Q: The target is a winged helix-turn-helix domain-containing protein from Hyphomicrobiales.

Target sequence: MSNTVSMLAALKWLRNRNGDGVFDRNHVLTAAGERAPIMRSTWSKLEKAGLVEFYLNRRRLRVTADGLAIDLAKISESEPA

Starting binder: SALEAALEAIASMGLTPKEKRIYRRLKRNGPVSESDIEALLDRIMRRRAAGGEKEEEEEEEEED

The predicted pose of the binder on its target:
Amino acid sequence: MSNTVSMLAALKWLRNRNGDGVFDRNHVLTAAGERAPIMRSTWSKLEKAGLVEFYLNRRRLRVTADGLAIDLAKISESEPA
Amino acid sequence: SALEAALEAIASMGLTPKEKRIYRRLKRNGPVSESDIEALLDRIMRRRAAGGEKEEEEEEEEED
């Protein structure tokens, strides 16, 4: 299993959706009106790496400047299409 | 490959000379394993988190 690939795919997913999302009361991240079936552990890995950050009492998630700068052109978004 | 794409994305984050040597070794020596990429990424991310605030290491000693 590619933890790094999955983590980068999730980052690209969020970057493609305004780079900002909110967890609803079901603890599902929603960004640009789309729910992300991505585990919280994946977002936590991104936070630990400094590529995303939680804010507003950890109810919202946004991509950091470092997360916006990483070149994800070759990464396939693992989106729930 | 997806692992090679991940390696290139990681390289785009900016590598120190030490990390660039690791990257070159991984790229040269054959198929990149998930463990090797994860270890390199984790090293980079930990270093950037610590080095992103140059002054915070000085504050770290205030508590001791």

A: Every structure and outcome here comes from computational prediction, and none is measured in an experiment.

Q: What does A6->E do in the binder's first helix?

A: It is predicted to weaken binding greatly. A6 only grazes the target's T4, V5, L8 and I75, and with glutamate no reliable complex emerges. A longer, charged side chain probably fits poorly against this mostly nonpolar patch.

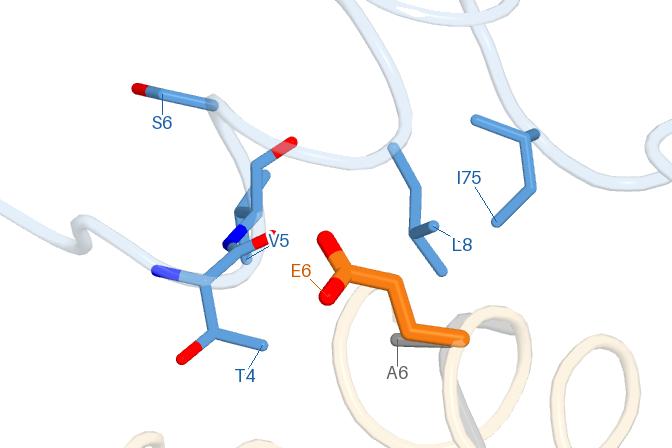
Binder A6->E beside target T4, V5, L8 and I75, with the old side chain gray, the new one orange and target residues blue. Each close-up shows one of several predicted models, with close polar atoms joined by dashes; the text counts only contacts that most of the models share.

Q: How about A9->R + I10->V, in the same helix?

A: The variant is predicted to bind far worse. In the parent, A9 rests on target I70 and I10 just brushes target T4, while the variant has no dependable placement. Arginine may crowd a nonpolar site, though valine could share the blame.

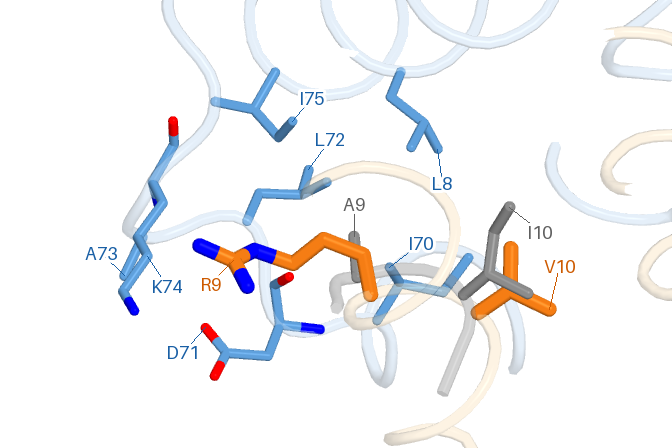
Binder A9->R + I10->V with target L8, I70 and I75.

Q: And A5->L + E34->R?

A: This pair is expected to hurt badly. Binder A5 lies against target K74, and E34, in the third helix, against target S2. One substitution adds bulk and the other reverses a charge, but the resulting complex is too uncertain to show which matters.

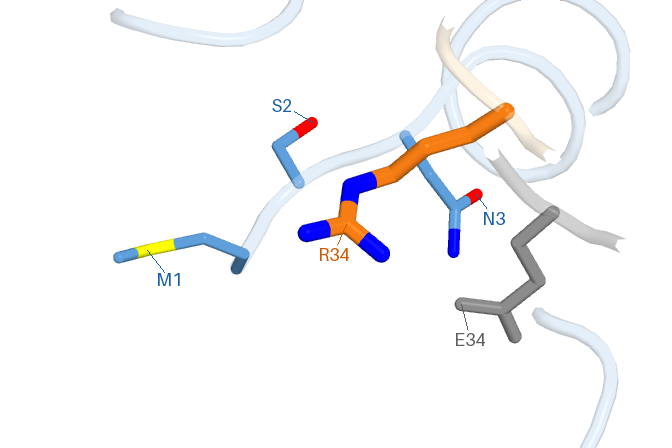
Binder E34->R with target M1, S2 and N3.

Q: What happens with S12->K + R48->N?

A: Binding is predicted to diminish sharply. The binder's S12 touches target D71 and hydrogen-bonds to its backbone, while R48 forms a salt bridge with target D66. No convincing arrangement is found for the variant. Neutral asparagine cannot form that bridge, and lysine may be too long to stand in for serine.

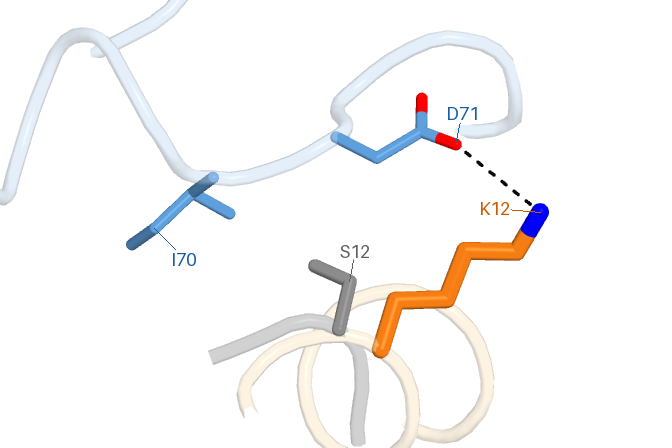
Binder S12->K with target I70 and D71.

Q: What does E38->D do in the third helix?

A: It is predicted to strengthen binding greatly, and this variant becomes the parent. E38 hardly reaches target N3 and T4, whereas D38 hydrogen-bonds to target S2 and T4, including the T4 backbone. Binder I10 also settles onto T4, and M45 onto target K48. Aspartate keeps the charge but is a carbon shorter, which apparently positions it to accept hydrogen bonds at the start of the target's first helix.

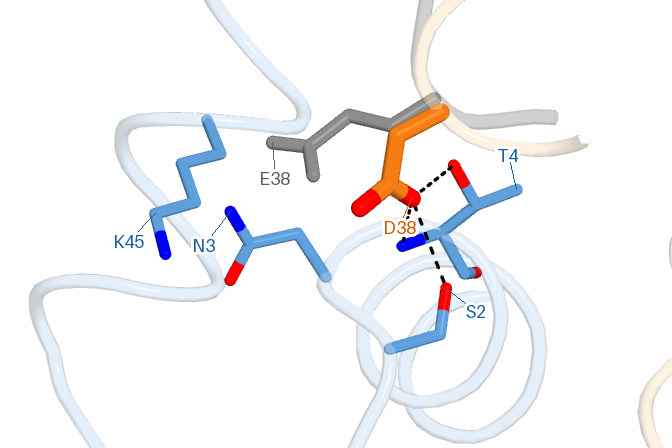
Binder E38->D with target S2, N3 and T4.

Q: What about D38->Q?

A: Glutamine is predicted to bind worse. The hydrogen bonds to target S2 and T4 give way to glancing contact with N3 and T4, much as with the equally long glutamate. Binder R48 gains a hydrogen bond to the backbone of target A49, evidently too little to compensate.

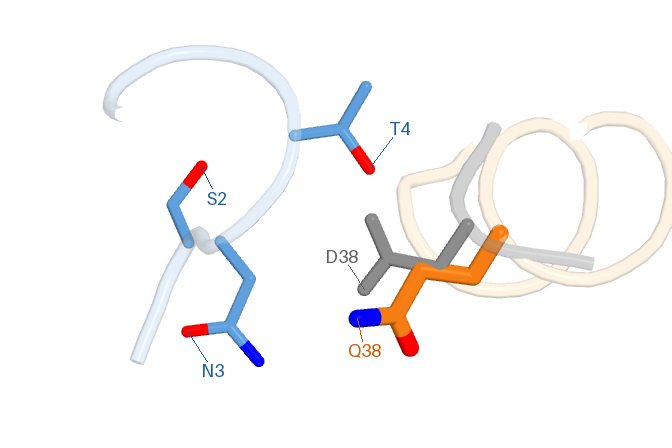
Binder D38->Q with target S2, N3 and T4.

Q: How does S12->R + R48->K fare?

A: A large loss of binding is predicted. Binder R12 forms a salt bridge with target D71 but lacks serine's backbone hydrogen bond. Binder K48 loses the bridge to target D66, perhaps because lysine has less reach than arginine, and binder M45 leaves the target's K48. A new charge pair does not guarantee a better interface.

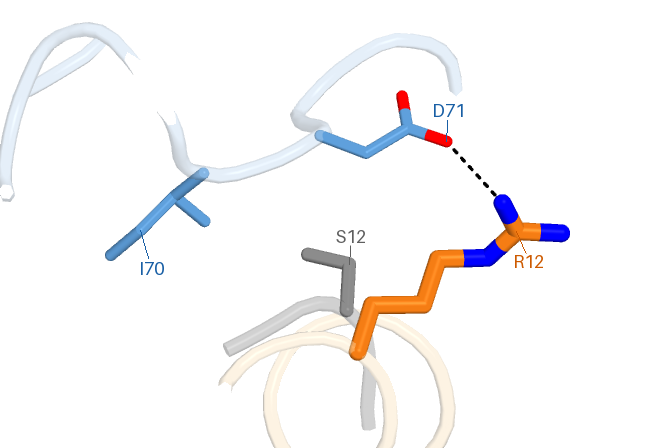
Binder S12->R with target I70 and D71.

Q: And A5->D + I10->N?

A: These are predicted to weaken binding severely. The parent's A5 sits against target K74 and its I10 against target T4, but the variant cannot be placed with confidence. Aspartate near a lysine looks attractive, yet making both nonpolar contacts polar may cost more than it offers.

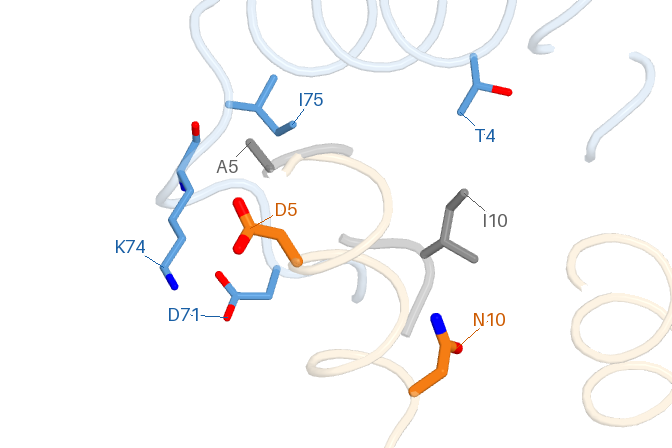
Binder A5->D + I10->N laid onto the parent's pose, with target T4 and K74.

Q: What comes of I37->Y?

A: Tyrosine is expected to hurt a great deal. Binder I37 nestles against target T4, whereas Y37 holds no lasting contact. The interface shifts: binder E8 pairs with target K74, I10 meets L8 and M45 meets T4, while S12 loses its packing on D71 and E34 its packing on M1 and S2. The ring is probably too bulky for the original fit.

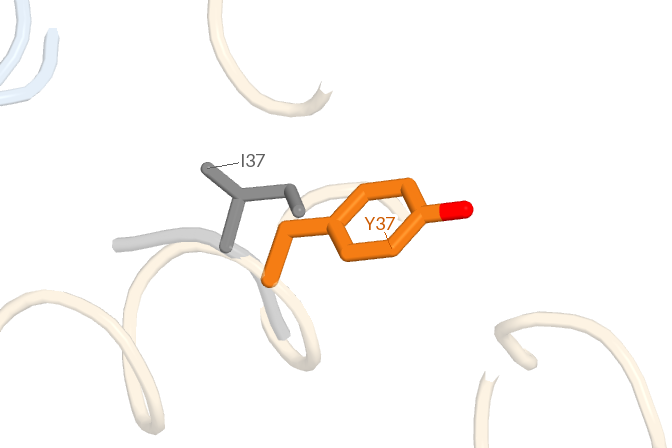
Binder I37->Y, with the parent laid onto the new pose and no target residue near enough to draw.

Q: What about K18->E, in the second helix?

A: Predicted binding is essentially unchanged, and the parent stays. Neither side chain keeps contact with the target, which probably explains why the charge reversal matters so little.

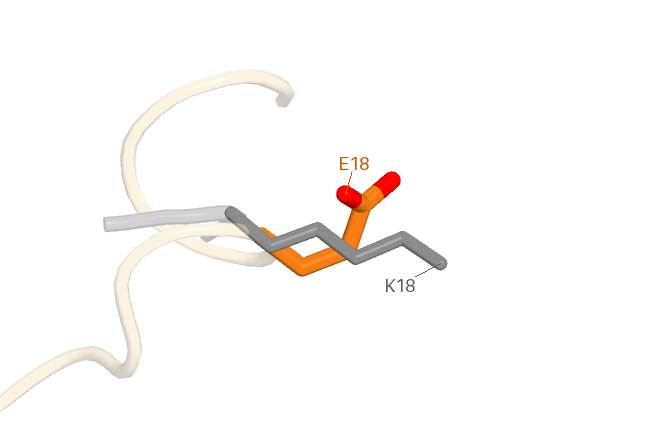
Binder K18->E, with no target residue near enough to draw.

Q: What does D38->T do?

A: It is predicted to diminish binding. Threonine keeps a hydrogen bond to target T4, but not those to S2 and the T4 backbone. Binder E34 moves from target M1 and S2 toward N3 and T4, and L41 loses target M7. Shortness alone seems insufficient, since a hydroxyl does not reproduce the bonding of aspartate's carboxylate.

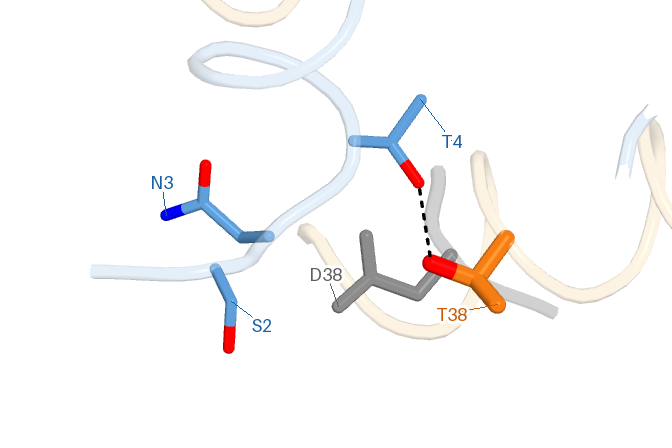
Binder D38->T with target S2, N3 and T4.

Q: How about A6->R + L41->H?

A: The prediction is for much worse binding, with no trustworthy complex. Binder A6 lies at the edge of the target patch around V5 and L8, and L41 presses on target T4 and M7. Arginine may be too large and charged, as glutamate seems to be there, and histidine may be too polar to replace leucine.

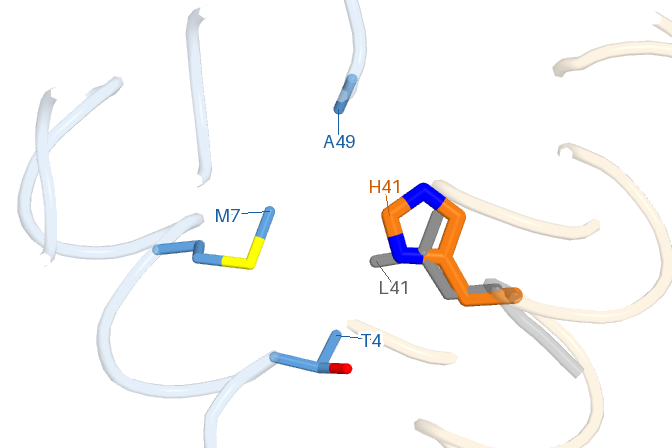
Binder L41->H laid onto the parent's pose, with target T4, M7 and A49.

Q: And I10->T + I37->P?

A: Together they are predicted to weaken binding drastically. Both binder isoleucines lean on target T4, and without them the binder's position is unresolved. Threonine offers less nonpolar surface, and proline may distort the third helix right beside D38.

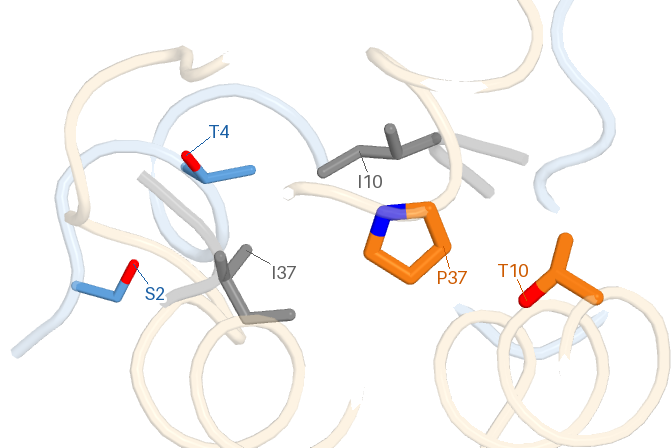
Binder I10->T + I37->P laid onto the parent's pose, with target S2 and T4.

Q: What happens with A9->V + I10->H?

A: This variant is predicted to bind far worse. In the current parent, A9 touches target I75 and I10 touches T4, but the variant finds no reliable fit. Valine's branch could crowd the site, or histidine's polar ring could suit T4 poorly.

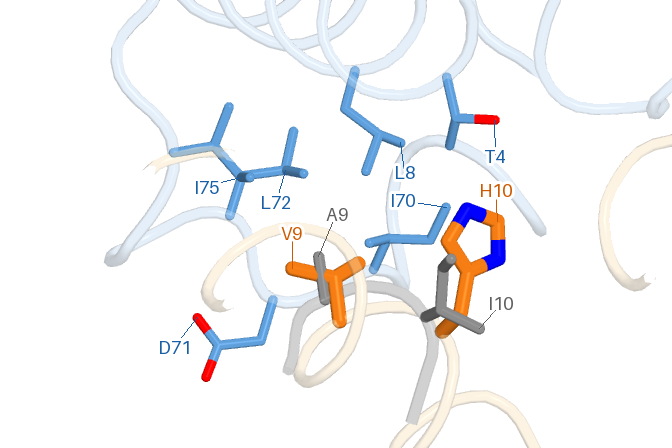
Binder A9->V + I10->H with target T4, L8, I70 and I75.

Q: What about E34->A + I37->V?

A: The pair is predicted to boost binding, and it joins D38 in the new parent. Binder A34 still touches target S2, giving up glutamate's contact with M1 and its hydrogen bonds to the M1 and S2 backbone. V37 rests on target T4 as isoleucine does. The contacts do not explain the gain. Smaller side chains may fit more comfortably, but neither can be credited alone.

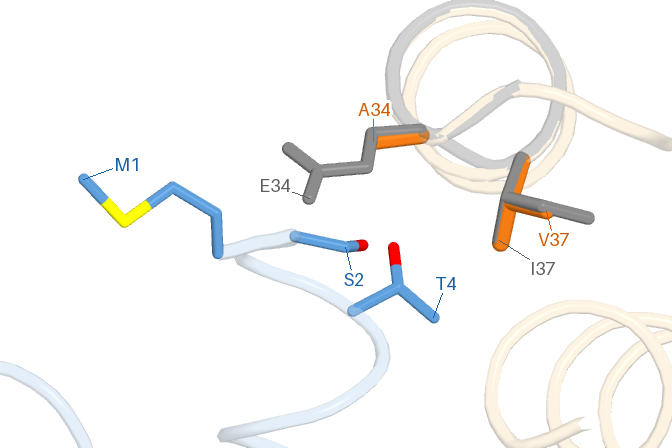
Binder E34->A + I37->V with target M1, S2 and T4.

Q: And A34->E + L41->V?

A: That combination is expected to hurt substantially. Binder E34 regains contact with target M1 alongside S2, while V41 keeps T4 but no longer reaches M7, and M45 loses target K48. Earlier parents tolerate E34, so the shorter valine is the likelier cause, though this trial does not separate them.

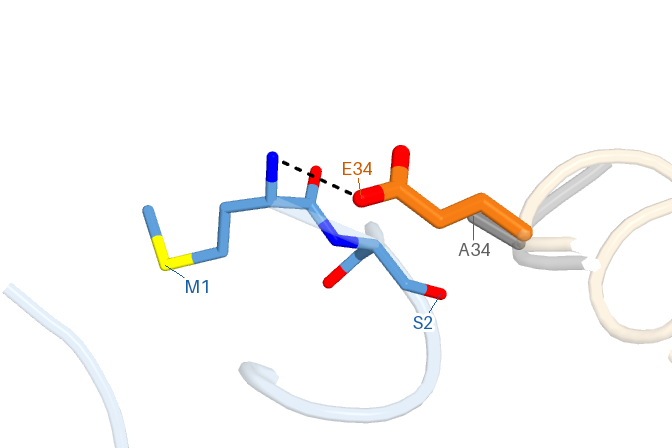
Binder A34->E with target M1 and S2.

Q: Which design is best overall?

A: The one carrying E34->A + I37->V + E38->D, which has a confidently modelled interface and is predicted to bind far better than the starting binder.

Its sequence: SALEAALEAIASMGLTPKEKRIYRRLKRNGPVSASDVDALLDRIMRRRAAGGEKEEEEEEEEED

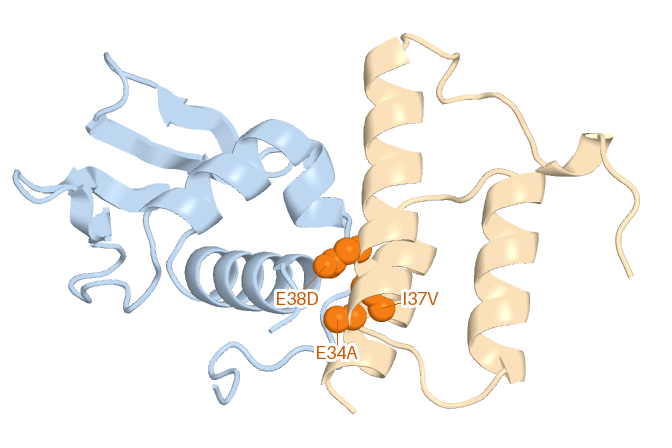
The final complex, with the target pale blue, the binder pale orange and the side chains that differ from the start as orange spheres.

Q: What does this target want from a binder?

A: The predictions most clearly favor a short, acidic side chain at binder position 38, where aspartate hydrogen-bonds to target S2 and T4 and outperforms glutamate, glutamine and threonine. Around it they favor aliphatic packing: binder I10, V37 and L41 on target T4, with L41 also reaching M7, and a small A34 beside S2.

Along the first helix, the favored design keeps A6 small and sets A5 against target K74, A9 against I75 and M13 against I70, with S12 bonded to the backbone of D71. Further along the third helix, M45 covers target K48 and A49, and R48 pairs with D66. Support for most of these choices comes from paired substitutions or modelled contacts alone, so their individual weight is uncertain.

The predictions argue against glutamate at binder position 6 and tyrosine at 37. More tentatively, they disfavor enlarging the alanines at 5 and 9, making 10 or 41 polar, shortening L41, putting proline at 37, or replacing S12 and R48.